How does a small protein grip a surface where hydrophobic side chains lie among charged and polar ones? This site on the regulator of nucleoside diphosphate kinase from Phenylobacterium, built largely of strands and loops, poses that problem: covering greasy groups is favorable, but stripping water from their polar neighbors has a cost.

Target sequence: MTTDLPPIYATSEDYERLTALRDKLRPGPGARLLFDELARLQVAAPDVEPFARLGARVRYLNAQNQRIKTARLVMPKEETLHESSVTVTSPMGAALLGLQAGREFAWRDHGGSHRRVTVLEILD

Starting minibinder, 69 residues: NDNDNGGPDRPATRADLRAQIRLLRRMIRRDTRYLRRNRGRVETPAMRRAARSRAAARLVARMLERALQ

The two are predicted to dock like this:
Amino acid sequence: MTTDLPPIYATSEDYERLTALRDKLRPGPGARLLFDELARLQVAAPDVEPFARLGARVRYLNAQNQRIKTARLVMPKEETLHESSVTVTSPMGAALLGLQAGREFAWRDHGGSHRRVTVLEILD
Amino acid sequence: NDNDNGGPDRPATRADLRAQIRLLRRMIRRDTRYLRRNRGRVETPAMRRAARSRAAARLVARMLERALQ
Repeated sequence: MTTDLPPIYATSEDYERLTALRDKLRPGPGARLLFDELARLQVAAPDVEPFARLGARVRYLNAQNQRIKTARLVMPKEETLHESSVTVTSPMGAALLGLQAGREFAWRDHGGSHRRVTVLEILD
Repeated sequence: NDNDNGGPDRPATRADLRAQIRLLRRMIRRDTRYLRRNRGRVETPAMRRAARSRAAARLVARMLERALQ
């Protein structure tokens, strides 16, 4: 109904890693989205439900093609360490960062198309 | 390649939708059993995770079922 953004969370350790990454990034579609999301990240209190932290496996629905995927959210250097990964600097990775199960996030891709993701669960 | 960097990907086929609905139903059953087993206990993060996962799975299952009609 509303266009309110979902809350997004990070561990204090991840927040520091992501801030350091931000300082080194060149502009680009995923980087811009990541910058916007980093500006609103909350460092998680102990009682916050699981969220898409760095290293988490996330099961999600890609609304554009209605495909459910599972991928590990990773820093760019870690992309090749896992068979199924999504980097936080990609548009999808930035969109997933910090979301809890049941949350949606929508954005415009570089071609102007509306994109949306729904998180089904945070795995380990 | 399972890496999803936001690029184009093929649309789900009707077979994909059916398989995904089966997955979602399994998730719902798993979470329901877990929550029932723990009914009446002090709420834990694991219980909240199960409730959120189940709610999301139900929502998406309804959406995919509509897409098959």

All structures and binding effects here are computed, not measured. Each round compares a variant with the parent, the best design up to that point.

What does L64M, in the binder's second helix, do?

Prediction: Computed binding goes down sharply. Binder Leu64 only grazes target Gln66 and Ile68, and the methionine variant cannot be placed reliably, so contacts offer no explanation. The parent stays.

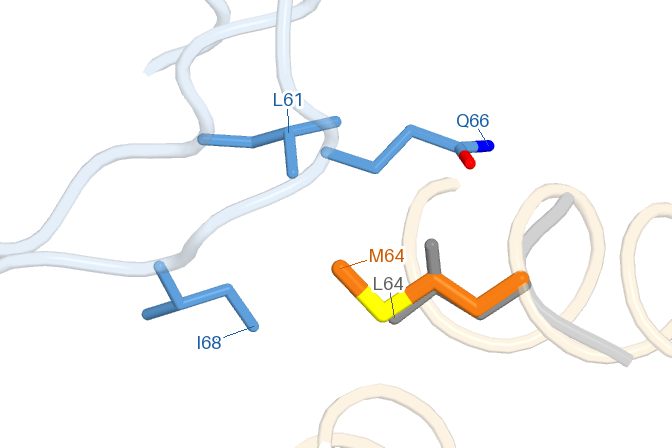
L64M laid onto the parent's pose, with the old side chain gray, the new one orange, and target Leu61, Gln66 and Ile68 blue. Throughout, dashed lines are the polar contacts of just the one model drawn; the text goes by what most predictions agree on, which may be fewer bonds.

How does R10G+L64F+A67S fare, changing the binder's opening loop and second helix?

Prediction: It outperforms in silico and becomes the parent. Gly10 removes a positive charge beside target Arg67, and both it and binder Pro11 now make backbone hydrogen bonds to that residue. Phe64 rests against target Leu61, Gln66 and Ile68, while Ser67, like the alanine, only brushes Gln66. Reduced repulsion and fuller packing may both help, but no substitution can be credited alone.

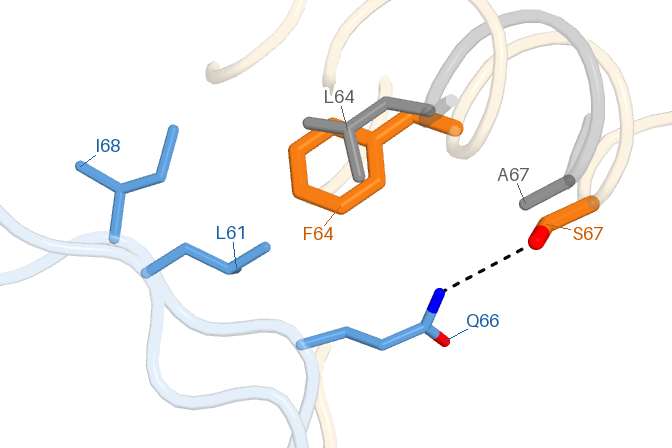
L64F and A67S with target Leu61, Gln66 and Ile68.

What follows from D4A, in the binder's loop?

Prediction: Computed binding hardly moves, and the parent stays. Binder Asp4 hydrogen-bonds to target Tyr60 and Asn62 and touches Lys69 and Met92. Alanine keeps none of this, suggesting that these contacts add little.

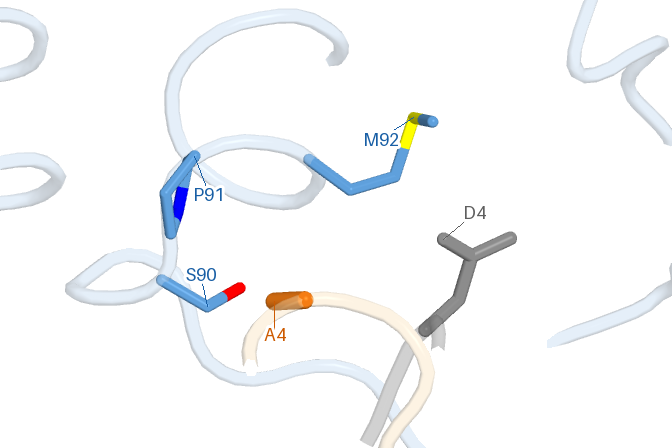
D4A near target Ser90, Pro91 and Met92, with the parent laid onto the new pose.

And P8A, farther along that loop?

Prediction: It ranks about level and is not kept. Neither proline nor alanine holds on to the target, and the ring's stiffness appears dispensable here.

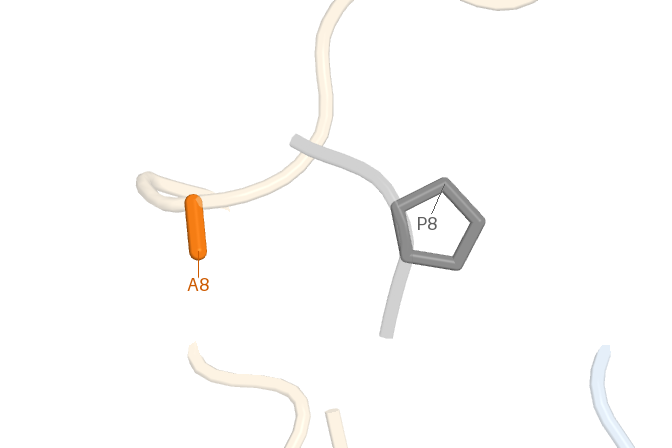
P8A with the parent laid onto the new pose and no target residue close enough to draw.

What happens when F64Y adds a hydroxyl to the binder's second-helix ring?

Prediction: The variant is predicted to bind more weakly, so Phe64 stays. Tyrosine still lies against target Leu61, Gln66 and Ile68 and adds a hydrogen bond to the Gln66 backbone. That bond may not repay the cost of taking the hydroxyl out of water.

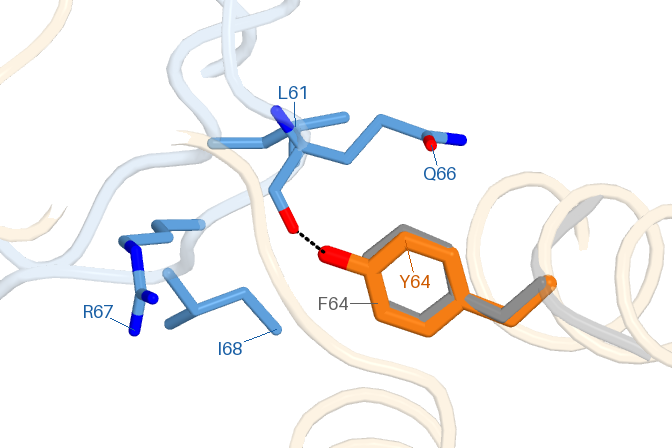
F64Y with target Leu61, Gln66, Arg67 and Ile68.

How does D2T, near the binder's amino terminus, compare?

Prediction: It roughly ties with the parent, which stays. Asp2 has no lasting partner and threonine merely skims target Lys69, Glu83 and Ser84, so little seems gained or lost.

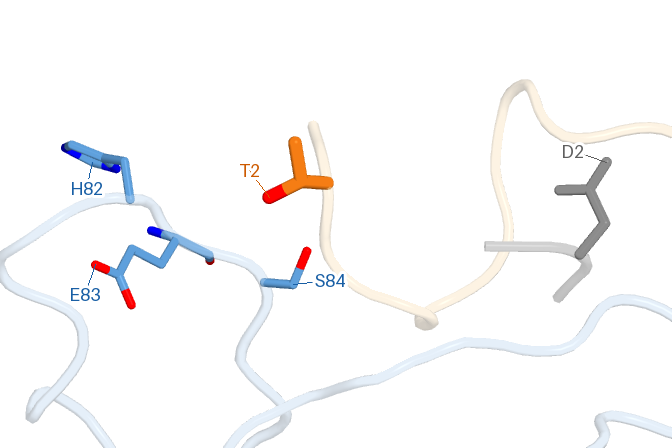
D2T near target His82, Glu83 and Ser84, with the parent laid onto the new pose.

What comes of N1Q, lengthening the binder's first side chain?

Prediction: Computed binding is essentially unchanged. Neither amide engages the target consistently, and Asn1 is retained.

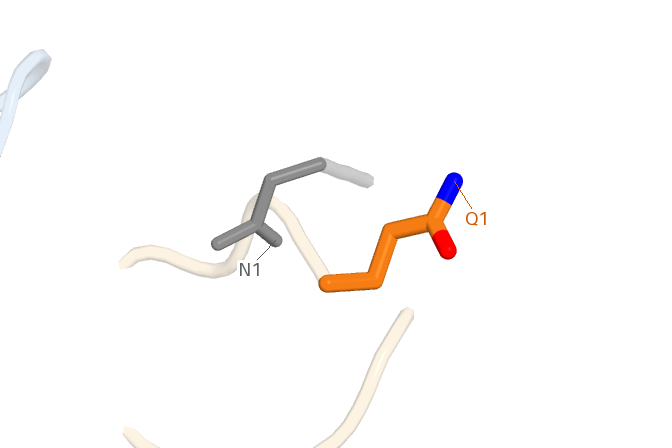
N1Q, with no target residue close enough to draw.

What is the effect of D4P, which constrains the binder's loop?

Prediction: It ranks about the same and is set aside. Proline trades the aspartate's contacts, including hydrogen bonds to target Tyr60 and Asn62, for contact with Ala71 and Ser85. Nearby binder residues find new partners, suggesting that the loop has several comparable arrangements.

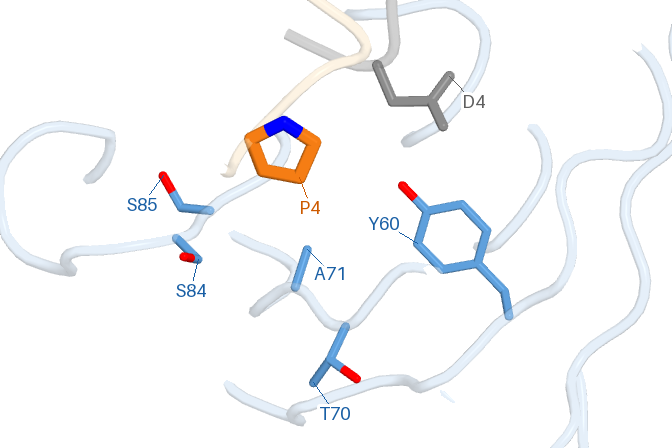
D4P near target Tyr60, Ala71 and Ser85, with the parent laid onto the new pose.

Where does P11W+A12W+R48H rank, with substitutions in the binder's loop and second helix?

Prediction: Far lower, so the parent stays. Trp11 loses the backbone hydrogen bond to target Arg67. Trp12 leans on Arg67 but gives up the backbone pairing with Asn65, and His48 loses the salt bridge to Glu49. Binder Asp16 and Gln20 also lose their bonds to target Arg67 and Gln66, respectively. Bulky rings may disrupt this polar network, though their effect cannot be separated from that of His48.

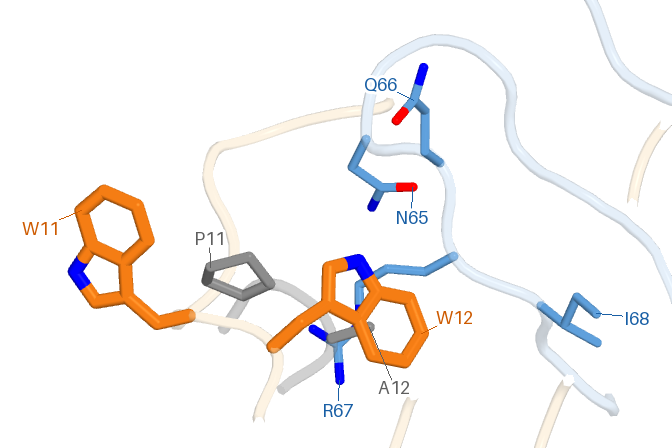
P11W and A12W near target Asn65, Gln66, Arg67 and Ile68, with the parent laid onto the new pose.

What does R49S do in the binder's second helix?

Prediction: It is predicted to improve binding and is carried forward. Arginine and serine both touch target Pro50, so the contacts do not explain the gain. A small, uncharged side chain may simply be easier to accommodate.

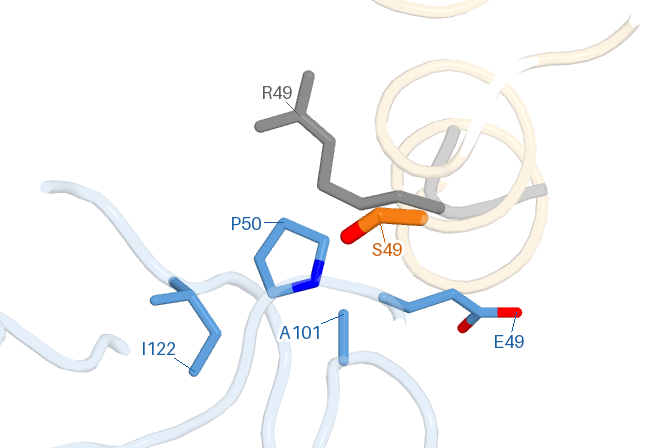
R49S with target Glu49, Pro50, Ala101 and Ile122.

How does D2K+D4H+R30Q fare, altering charges in the binder's loop and first helix?

Prediction: Computed binding stays about level, and the parent remains. In this parent, Asp2 and Asp4 touch target Pro91 and Met92, contacts their replacements lose. Gln30 gives up a salt bridge to target Glu121 but also removes a like charge near Arg59, effects that may cancel.

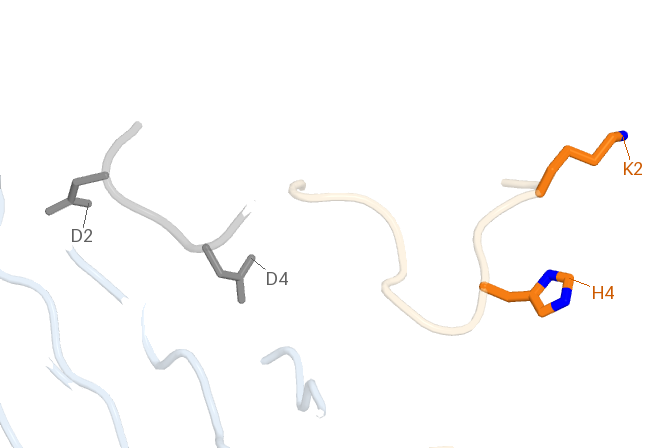
D2K and D4H with the parent laid onto the new pose and no target residue close enough to draw.

What about A12M, just before the binder's first helix?

Prediction: It performs much like the parent in silico and is not adopted. Methionine loses the alanine's backbone pairing with target Asn65, keeps contact with Gln66 and reaches Arg67, perhaps an even exchange.

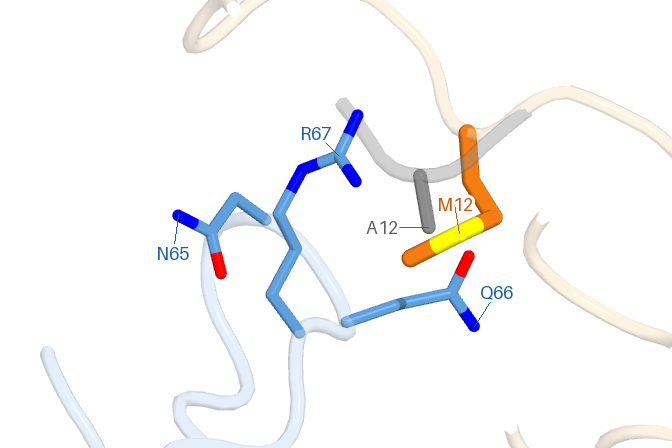
A12M with target Asn65, Gln66 and Arg67.

What results from D2E+D4E+S53T, conservative substitutions in the binder's loop and second helix?

Prediction: The ranking scarcely shifts, and the parent stays. The glutamates lose contact with target Pro91 and Met92. Thr53 preserves serine's hydrogen bond to the target Leu120 backbone and adds packing against Leu120 and Glu121, while binder Met27 loses touch with Leu120, possibly offsetting this.

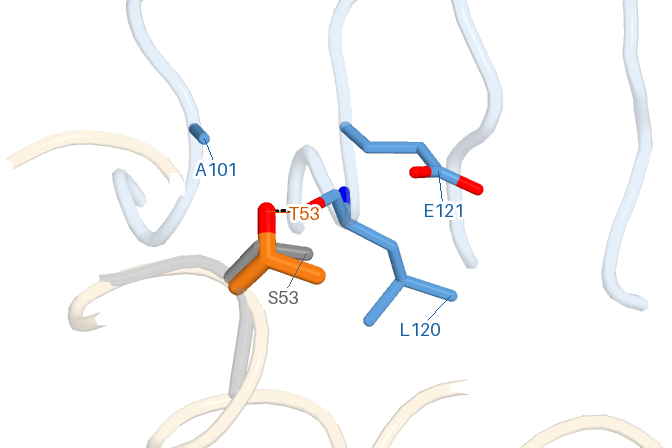
S53T with target Ala101, Leu120 and Glu121.

How does Q20E+L24F+R48I, spanning both binder helices, compare?

Prediction: It underperforms in silico by a wide margin and is dropped. Binder Gln20 hydrogen-bonds to the backbone of target Gln66 and Ile68; glutamate, lacking the amide's donor, keeps only the Ile68 bond. Phe24 meets target Ile68 and Leu120 as leucine does, but binder Met27 loses contact with Arg59 and Leu120. Ile48 touches target Glu49 without the arginine's salt bridge or its hydrogen bond to the Asp47 backbone. Any of these could contribute.

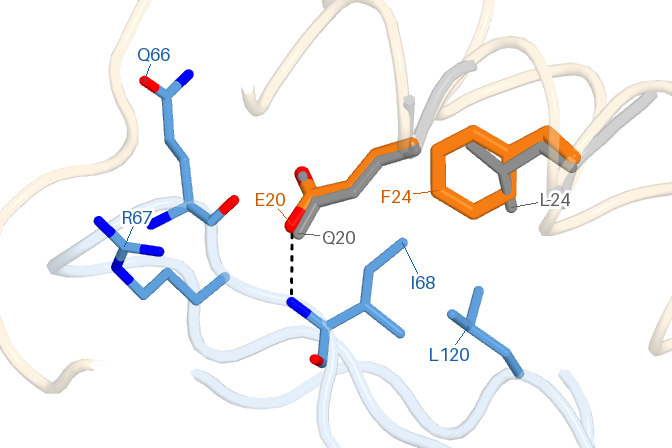
Q20E and L24F with target Gln66, Arg67, Ile68 and Leu120.

What does R30K change in the binder's first helix?

Prediction: Computed binding is about the same, so Arg30 stays. Lysine keeps the salt bridge to target Glu121 and avoids the close approach to Arg59, with no evident benefit.

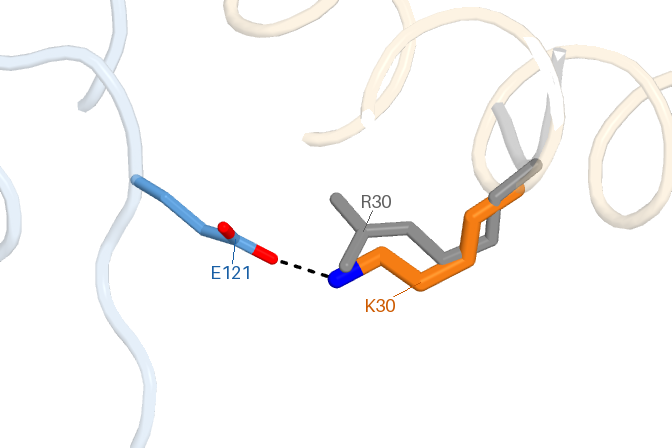
R30K with target Glu121.

Where does N1D+D4L+S49L rank, changing the binder's loop and second helix?

Prediction: Lower than the parent, which stays. Binder position 1 remains unengaged, and Leu4 loses contact with target Met92. Leu49 keeps target Pro50 and adds Ala101, while binder Pro45 leaves target Asp47. This fits a preference for a small residue at 49, although the round does not isolate it.

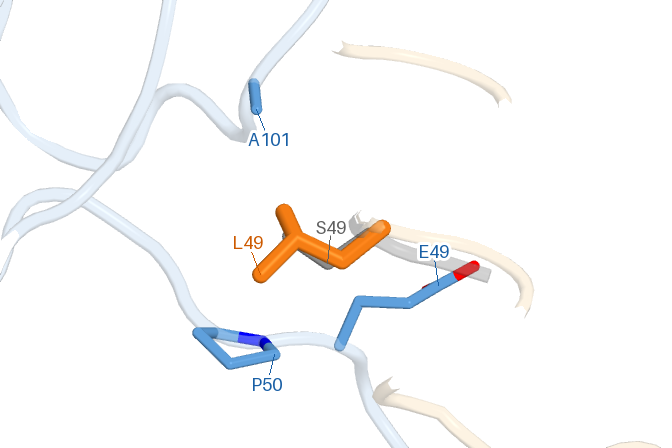
S49L with target Glu49, Pro50 and Ala101.

The best design overall carries R10G+R49S+L64F+A67S. It ranks far higher than the start, and its interface is modelled with confidence.

Final sequence: NDNDNGGPDGPATRADLRAQIRLLRRMIRRDTRYLRRNRGRVETPAMRSAARSRAAARLVARMFERSLQ

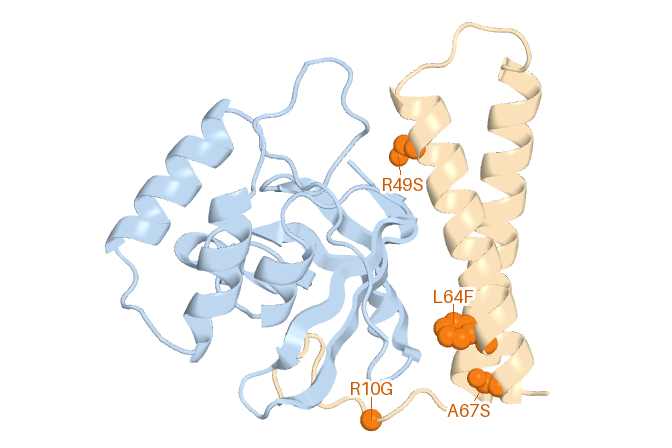
The final complex, with the target pale blue, the binder pale orange and side chains that differ from the start as orange spheres.

The predictions favor hydrophobic packing bordered by matched polar groups. Binder Leu24, Met27, Val60 and Phe64 cover target Leu61, Ile68 and Leu120, with phenylalanine preferred to tyrosine at 64. Binder Gly10, Pro11 and Ala12 offer backbone hydrogen bonds along target Asn65 to Arg67, supported by acidic Asp16 and the Gln20 amide. Basic Arg48 pairs with target Glu49, small Ser49 sits by target Pro50, and a hydroxyl at binder position 53 reaches the Leu120 backbone.

The predictions disfavor methionine at binder position 64 and arginine at 49. Less certainly, because these substitutions come in groups, they also argue against leucine at 49, positive charge at 10, tryptophans at 11 and 12, an acid at 20, phenylalanine at 24 and loss of Arg48. The substitutions tried at 1, 2, 4, 8 and 30 appear to matter little.